# Fitting a minibinder to a strand edge of an IPT/TIG protein

An exposed β-strand offers backbone hydrogen bonds, but water already satisfies them. A binder has to replace that water while fitting its side chains to the surrounding mix of greasy and charged groups. That was the problem posed by this target, an IPT/TIG domain-containing protein from unclassified Acidobacteriota. All structures and mutation effects described here were computed, not measured.

Target sequence: MTDVDGLHSSFLTTDENGQRLFAITSSGGTPQNAALTLVQLAAVPLGIRTVAPATVSAMAGATLTIRGSGFQSGTIVTINGKSAAVTFKVPTLFLVVIPSLTPGSQQIVITNPDGESVSLDAAFFAN

Starting binder sequence: SNVRYRVERRNGRAVLRGRDPDGEPVVVEAPTILEALRRARVLEAVAAGYRVTIIAPLEEYPAFEATARELAQ

Folding the sequences together gives this model.
């Protein structure tokens, strides 16, 4: 239990995406109260920085490492319009298992649960 | 930009009272604190940049913890 400037902080957490902060405090006053405080942290824009590897087989199963910003655990990924299996690691990293693809240059579209979306044309090549 | 609400129990249900960001009185009743926050549009206010504080008697601490853990998912 922390006693800093009259604050007894017993619980502090963020959501999985680091976008909201939740703090629960208690007071020793009369009457004793608990407080739940909710704060939106500064928004980090959704973006794609890198996709690796740059070339994979068009057959299903390869894993892409997608690095960027603003990723969320509920984010969906499509590759040339086909849904891909997403593993959220941290707000800057997805692992994505590709579906069966038509050979060629591939567009990745990432869409967050709030509707924010970003795309990257020619993100990787499938052969 | 702080917004404060008070929660108490009535027949086991959460009753949330206060004023919203526009200064309008809010009274909502729900089975849980989480649902009361949703009915009072607290998450919308938080997304708009308001700091929202919910005050309750100390015995509500475990319910606040459960609410925060649910929202953090």
């Amino acid at each position: 239990m922390t006693d800093v400037d009259g604050l007894h902080s017993s619980f502090l957490t963020t959501d999985e995406n680091g976008q909201r902060l939740f703090a629960i405090t208690s007071s020793g006053g009369t009457p004793q109260n608990a407080a739940l405080t909710l704060v939106q942290l500064a928004a980090v824009p959704l973006g794609i920085r890198t996709v690796a590897p740059a070339t994979v087989s068009a057959m299903a199963g390869a894993t892409l490492t997608i690095r960027g910003s603003g990723f969320q655990s509920g984010t969906i990924v499509t590759i040339n319009g086909k849904s891909a299996a997403v593993t959220f690691k941290v707000p800057t990293l997805f692992l994505v298992v590709i579906p069966s693809l038509t050979p060629g240059s591939q567009q990745i579209v990432i869409t967050n649960p709030d509707g924010e979306s970003v795309s990257l044309d020619a993100a990787f090549f499938a052969n | 930009s702080n917004v404060r609400y008070r929660v108490e129990r009535r027949n086991g249900r959460a009753v949330l009272r206060g004023r919203d960001p526009d200064g309008e009185p809010v009274v909502v009743e729900a089975p849980t604190i989480l649902e009361a926050l949703r009915r009072a549009r607290v998450l919308e206010a938080v997304a708009a940049g308001y700091r929202v504080t919910i005050i309750a008697p100390l015995e509500e601490y475990p319910a606040f913890e459960a609410t925060a853990r649910e929202l953090a998912q």

The 73-residue binder paired its fourth strand with target Ala34, Leu36 and Leu38, and laid its second helix across target Phe11, Phe22 and Ile24. Each variant was built from the baseline, meaning the best design so far, and compared with it. Residues belong to the binder unless marked as the target's.

## Leucine 37 to alanine, alanine 68 to valine, leucine 71 to lysine

Leu37, in the first helix, grazed target Leu36. In the second, Ala68 and Leu71 touched target Phe22, and Leu71 also hydrogen-bonded to target Arg20. The predicted consequence was weakened binding, and the baseline stayed.

Val68 reached more of the hydrophobic patch, but Lys71 and Ala72 left target Phe22. A charge may suit that ring poorly, though no mutation was isolated.

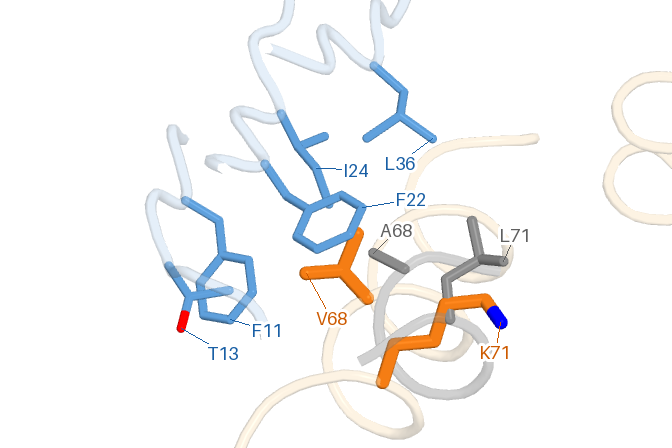
Alanine 68 to valine and leucine 71 to lysine (old side chains gray, new orange), with target Phe11, Phe22 and Ile24 in blue. These views use one predicted model apiece and draw its polar contacts as dashes; only those that persist from model to model count as bonds in the text.

## Alanine 48 to methionine, leucine 58 to tyrosine

Loop residue Ala48 had no steady partner, while Leu58, starting the second helix, touched target Gln32 and Asn33. With these mutations, the binder was predicted to hold the target more firmly, and both were kept.

Met48 reached target Arg49, which also formed a salt bridge with binder Asp22. Tyr58 added packing against target His8 and Ser26 and a hydrogen bond to that histidine's backbone. Longer reach at either position probably helped.

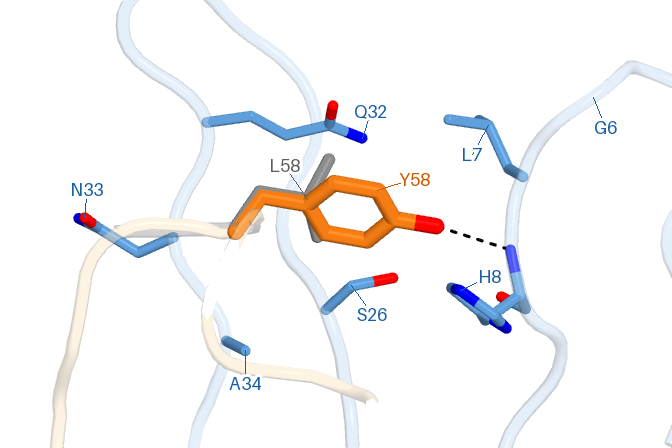
Leucine 58 to tyrosine, with target His8, Ser26 and Gln32.

## Proline 21 to alanine, tyrosine 58 to methionine, proline 62 to alanine

Pro21, in a loop, skimmed target Arg49 and Arg67; helical Pro62 skimmed Tyr58's partner, target His8. Versus the baseline, predicted binding was far worse, and the variant was dropped.

It could not be placed reliably, leaving no contacts to interpret. Removing two prolines may have loosened the backbone.

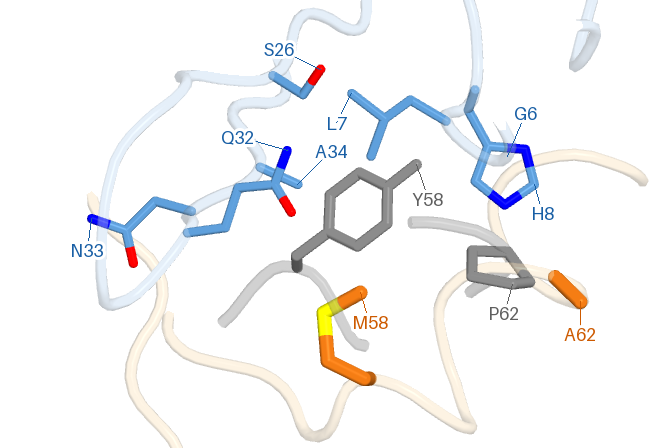
Tyrosine 58 to methionine and proline 62 to alanine, near target His8 and Gln32.

## Aspartate 22 to alanine, leucine 43 to glutamate, alanine 45 to proline

Among these loop residues, Asp22 paired with target Arg49, Leu43 brushed target Arg20 and Leu38, and Ala45 lacked steady contact. The mutations rendered the modelled binder stickier and entered the baseline.

Ala22 met target Val90, Glu43 made a backbone hydrogen bond with target Arg20, and Pro45 rested on target Val44. Val46 shifted to target Pro91, suggesting that the loop had found a better seat.

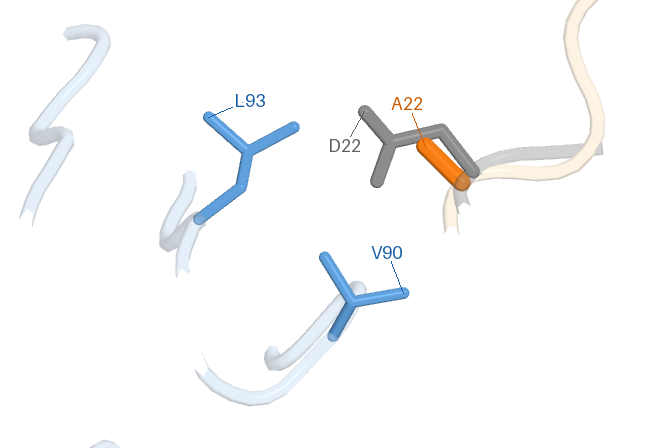
Aspartate 22 to alanine, with target Val90 and Leu93.

## Valine 42 to isoleucine, proline 57 to phenylalanine

Loop residue Val42 grazed target Leu38, and Pro57, ending the pairing strand, grazed target Gln32 through Ala34. The prediction for this pair was strongly unfavorable, so neither was kept.

No dependable complex emerged. Proline may have shaped the passage from strand to helix despite touching little.

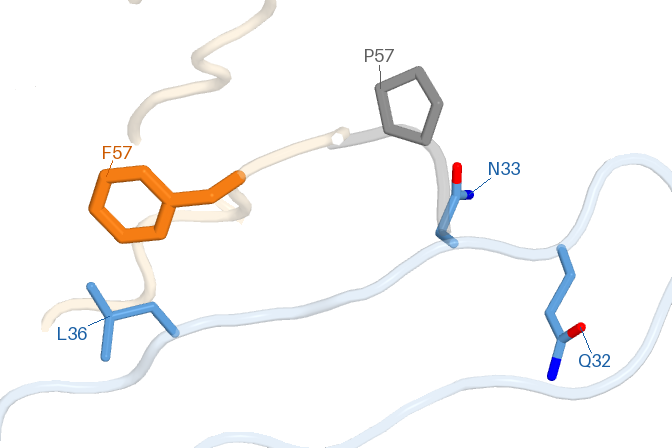
Proline 57 to phenylalanine, with target Gln32, Asn33 and Leu36.

## Alanine 68 to serine, leucine 71 to methionine

Ala68 now lay against target Phe11, and Leu71 against target Phe22. What the mutations produced was much weaker predicted binding, and the baseline stood.

The binder's placement was uncertain. A polar hydroxyl or a more flexible chain might cover these aromatic rings poorly.

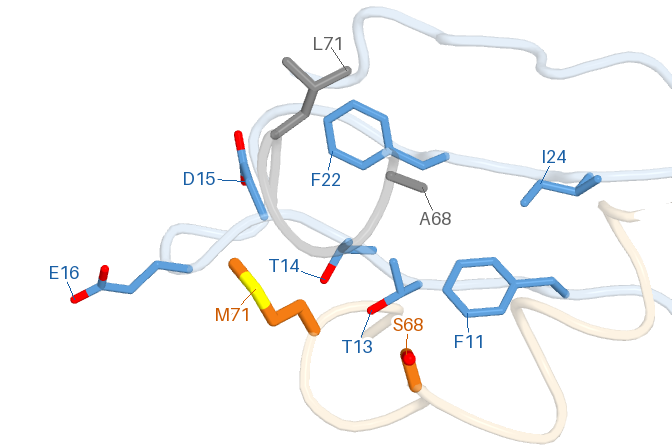
Alanine 68 to serine and leucine 71 to methionine, near target Phe11 and Phe22.

## Threonine 53 to isoleucine, alanine 56 to tryptophan, glutamate 65 to tryptophan

On the strand, Thr53 brushed target Ala35 through Thr37, and Ala56 paired with target Ala34. Helical Glu65 touched target Phe11. The computed consequence was greatly weakened binding, and all were discarded.

No trustworthy arrangement was found; the tryptophans may have been too bulky.

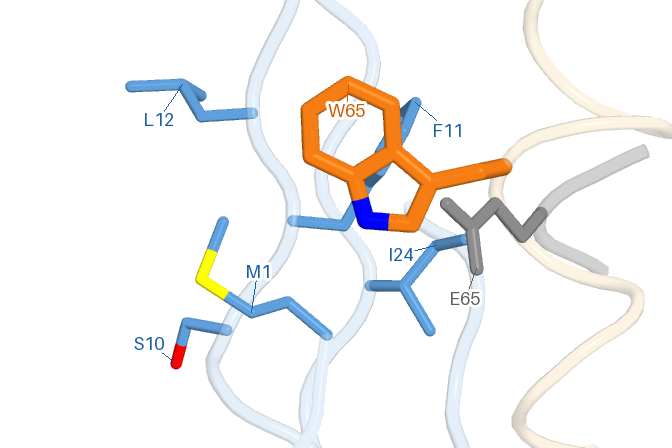
Glutamate 65 to tryptophan, with target Phe11 and Ile24.

## Proline 45 to isoleucine, isoleucine 54 to tryptophan, tyrosine 58 to serine

Pro45 touched target Val44, strand residue Ile54 paired with target Leu36, and Tyr58 spanned target His8 and Gln32. With these mutations, the binder was expected to hold far less firmly, so the baseline remained.

The complex was unresolved. A loosened loop, a crowded strand or lost tyrosine packing could each have contributed.

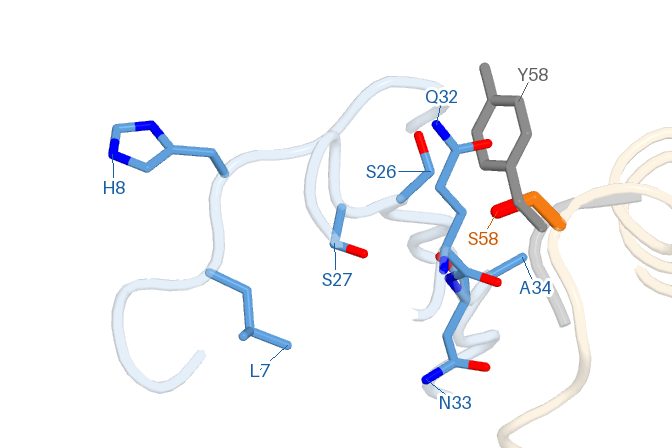
Tyrosine 58 to serine, with target His8, Ser26 and Gln32.

## Tyrosine 58 to methionine, glutamate 65 to valine

Tyr58 hydrogen-bonded to target His8, and Glu65 leaned on target Phe11. The variant was predicted to bind about as well as the baseline, which was retained.

Met58 lost target His8 but kept its backbone bond to target Gln32, while Val65 touched target Phe11 and Ile24. Unless valine compensated, tyrosine was dispensable, pointing toward the proline mutations in the earlier Met58 variant.

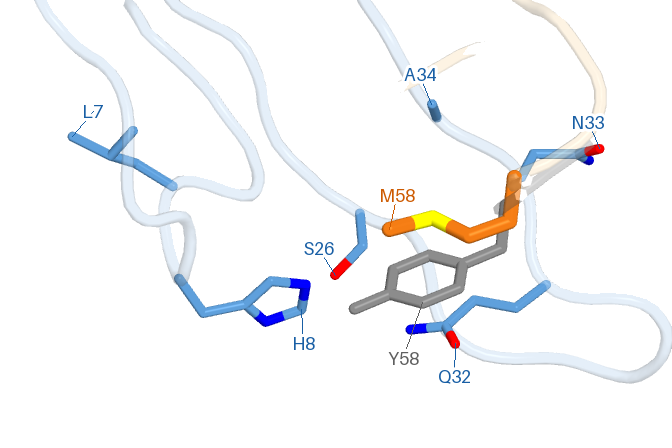
Tyrosine 58 to methionine, with target Ser26, Gln32 and Ala34.

## Arginine 6 to methionine, proline 57 to isoleucine, alanine 72 to leucine

Arg6, on the first strand, hydrogen-bonded to target Asn33, which Pro57 skimmed. Near the helix's end, Ala72 contacted target Glu16 and Phe22. The mutations left the modelled binder far less sticky and were rejected.

Without a reliable structure the cause stayed open, although proline 57 had again been replaced.

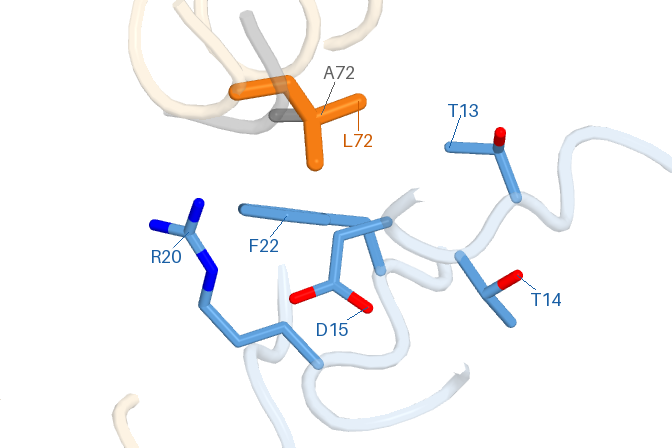
Alanine 72 to leucine, with target Asp15, Arg20 and Phe22.

## Tyrosine 50 to tryptophan, isoleucine 55 to tryptophan, phenylalanine 64 to leucine

On the strand, Tyr50 paired with target Gln40 and Ile55 touched target Asn33. Helical Phe64 covered target Ile24 and Ala34 through Leu36. The computed effect was favorable, making this the baseline.

Trp50 added target Pro91, Trp55 spread across target Asn33 through Ala35, and Leu64 gave up target Ile24. The broad rings plausibly buried more surface while preserving strand pairing.

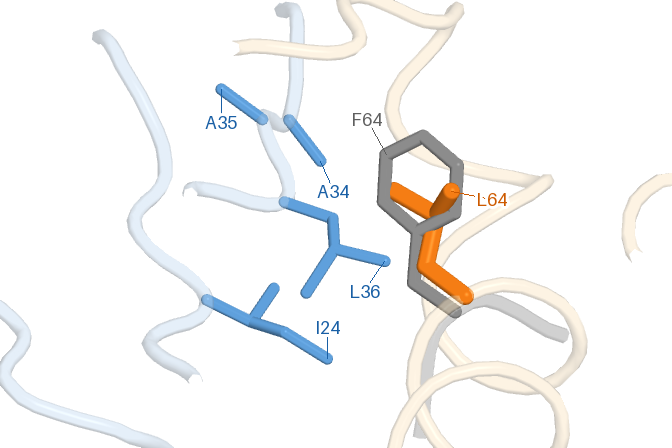
Phenylalanine 64 to leucine, with target Ile24, Ala34 and Leu36.

## Glycine 49 to arginine, arginine 51 to glutamine

At the strand's start, Gly49 paired with target Gln40 and Arg51 touched target Val39. These mutations produced much weaker predicted binding and were abandoned.

Arg49 bonded to target Leu41's backbone instead, Gln51 touched target Thr37 and Val39, and Arg6 and Glu43 lost their hydrogen bonds to the target. Glycine may have allowed a backbone shape that pairing needed.

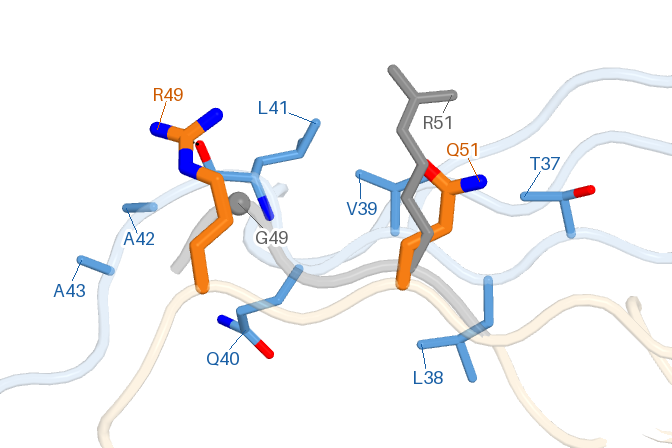
Glycine 49 to arginine and arginine 51 to glutamine, along target Thr37 through Ala43.

## Proline 21 to tyrosine, proline 57 to serine

Pro21 lightly touched target Val90, as Pro57 did target Gln32 through Ala34. Predicted binding was worse than for the baseline, which stayed.

Tyr21 settled against target Val90, and Ser57 remained peripheral. These contacts did not explain the decline; lost rigidity might.

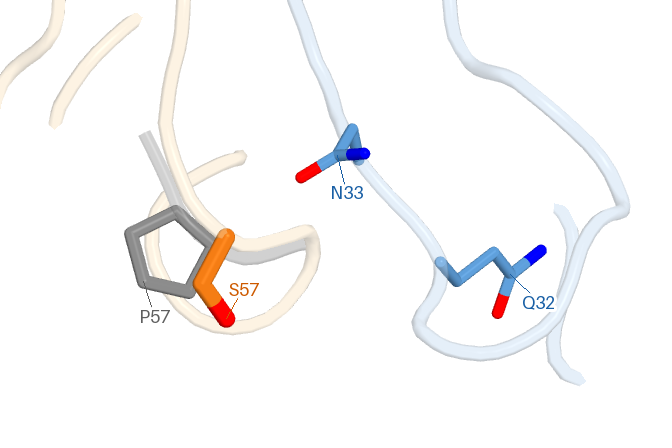
Proline 57 to serine, with target Gln32 and Asn33.

## Glutamate 44 to methionine, leucine 71 to isoleucine

Loop residue Glu44 brushed target Arg49, and Leu71 rested on target Phe22. The mutations made the binder stickier in the prediction and were carried forward.

Ile71 kept the same partner, and Met44 only grazed target Arg20. However, Arg41 gained packing against target Arg49, and Pro45 against target Arg20, so the benefit may have been indirect.

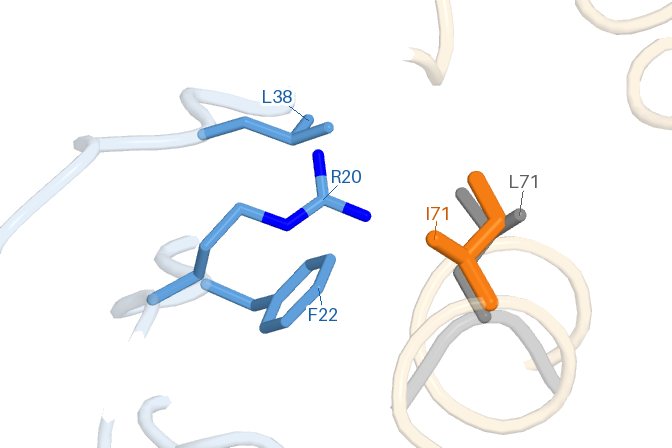
Leucine 71 to isoleucine, with target Arg20, Phe22 and Leu38.

## Arginine 6 to phenylalanine, arginine 41 to lysine, isoleucine 54 to valine

Arg6 bonded to target Asn33, loop residue Arg41 lay against target Arg49 despite their like charges, and Ile54 against target Leu36. The modelled effect was unfavorable, and nothing was kept.

Phe6 and Lys41 had no steady partners, while Val54 retained only its backbone bond. Any of these losses could have mattered.

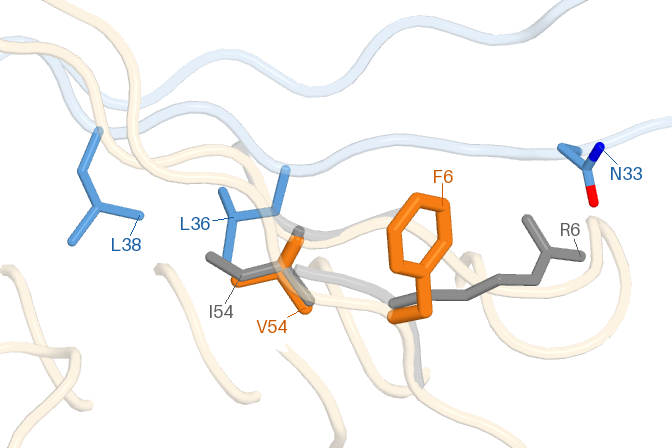
Isoleucine 54 to valine and arginine 6 to phenylalanine, near target Asn33 and Leu36.

## Proline 57 to tryptophan, alanine 68 to leucine

Pro57 skimmed target Gln32 through Ala34, and Ala68 nestled among target Phe11, Phe22 and Leu36. The predicted consequence was sharply weakened binding, leaving the baseline unchanged.

The binder found no convincing position. Leucine may have overfilled its space, or the strand's end may have needed proline.

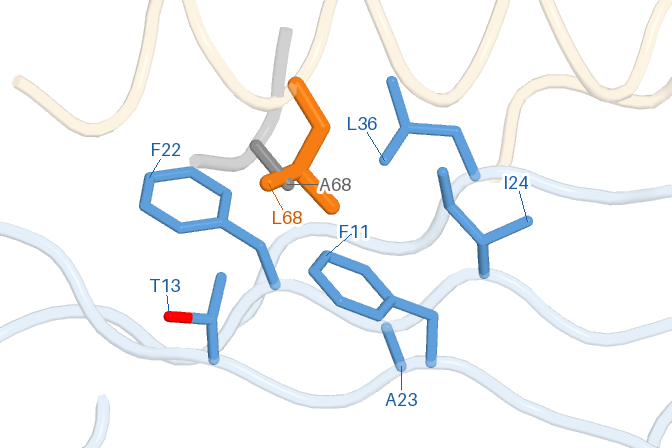
Alanine 68 to leucine, with target Phe11, Phe22 and Leu36.

## Proline 45 to glutamate, arginine 69 to isoleucine

Pro45 touched target Arg20, Gln40 and Val44; helical Arg69 touched target Phe11. With these mutations, the modelled binder held much less firmly and was set aside.

Ile69 kept its partner, but Glu45 had none. Glu43 exchanged its backbone bond with target Arg20 for a salt bridge, and Arg41 left target Arg49, suggesting a costly loop rearrangement.

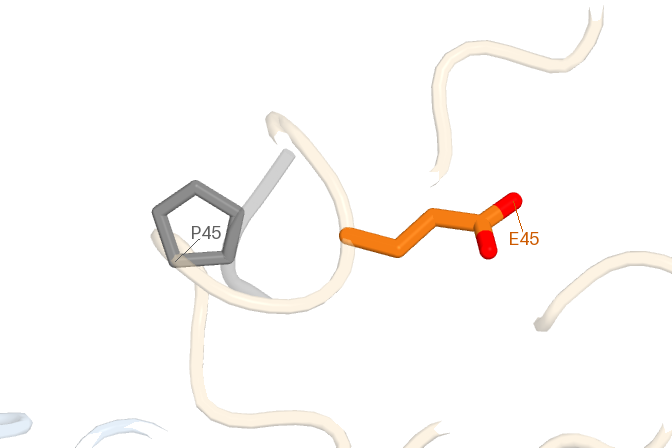
Proline 45 to glutamate, with no target residue near enough to draw.

## Proline 45 to alanine, tryptophan 55 to isoleucine

Both mutations restored starting residues. Pro45 touched target Arg20, Gln40 and Val44, and Trp55 covered target Asn33 and Ala35. Versus the baseline, computed binding was far worse, and neither was adopted.

Ile55 lost target Ala35, while Ala45 lost steady contact altogether. The loop shifted much as it had with glutamate, implicating the missing proline.

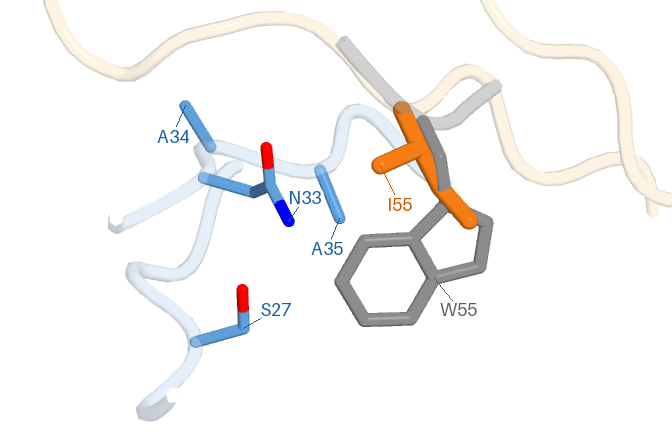
Tryptophan 55 to isoleucine, with target Asn33, Ala34 and Ala35.

## What the predictions favored

The best design was the baseline established by glutamate 44 to methionine and leucine 71 to isoleucine. It was predicted to bind far better than the start, through a confidently modelled interface.

Final sequence: SNVRYRVERRNGRAVLRGRDPAGEPVVVEAPTILEALRRARVEMPVAMGWRVTIWAPYEEYPALEATAREIAQ

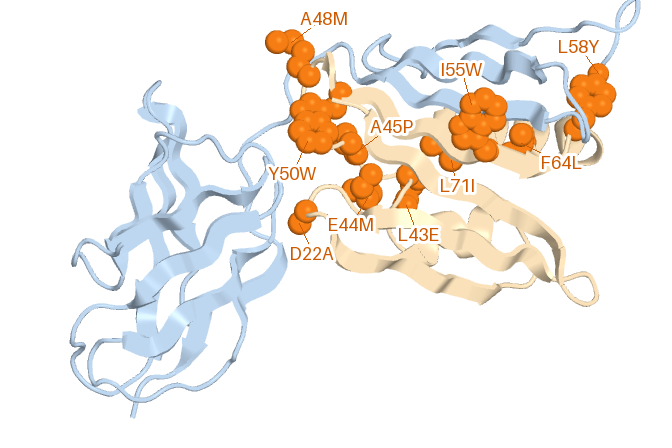
The final complex, with the target pale blue, the binder pale orange and side chains differing from the start as orange spheres.

Mutations always came in groups, so individual preferences remain inferences. The predictions favored a strand paired along target Ala34 through Gln40, with glycine at binder position 49, isoleucine at 54 and broad aromatics at 50 and 55. On the helix, they favored tyrosine or methionine at 58, a small alanine at 68 and a branched hydrophobic residue at 71 against target Phe22. They also favored prolines at 45 and 57, since every variant replacing either fared worse.

The changes to avoid were removing those prolines, enlarging Gly49, Ala56, Ala68 or Ala72, and placing polar groups at 68 or 71 beside the target's aromatic patch.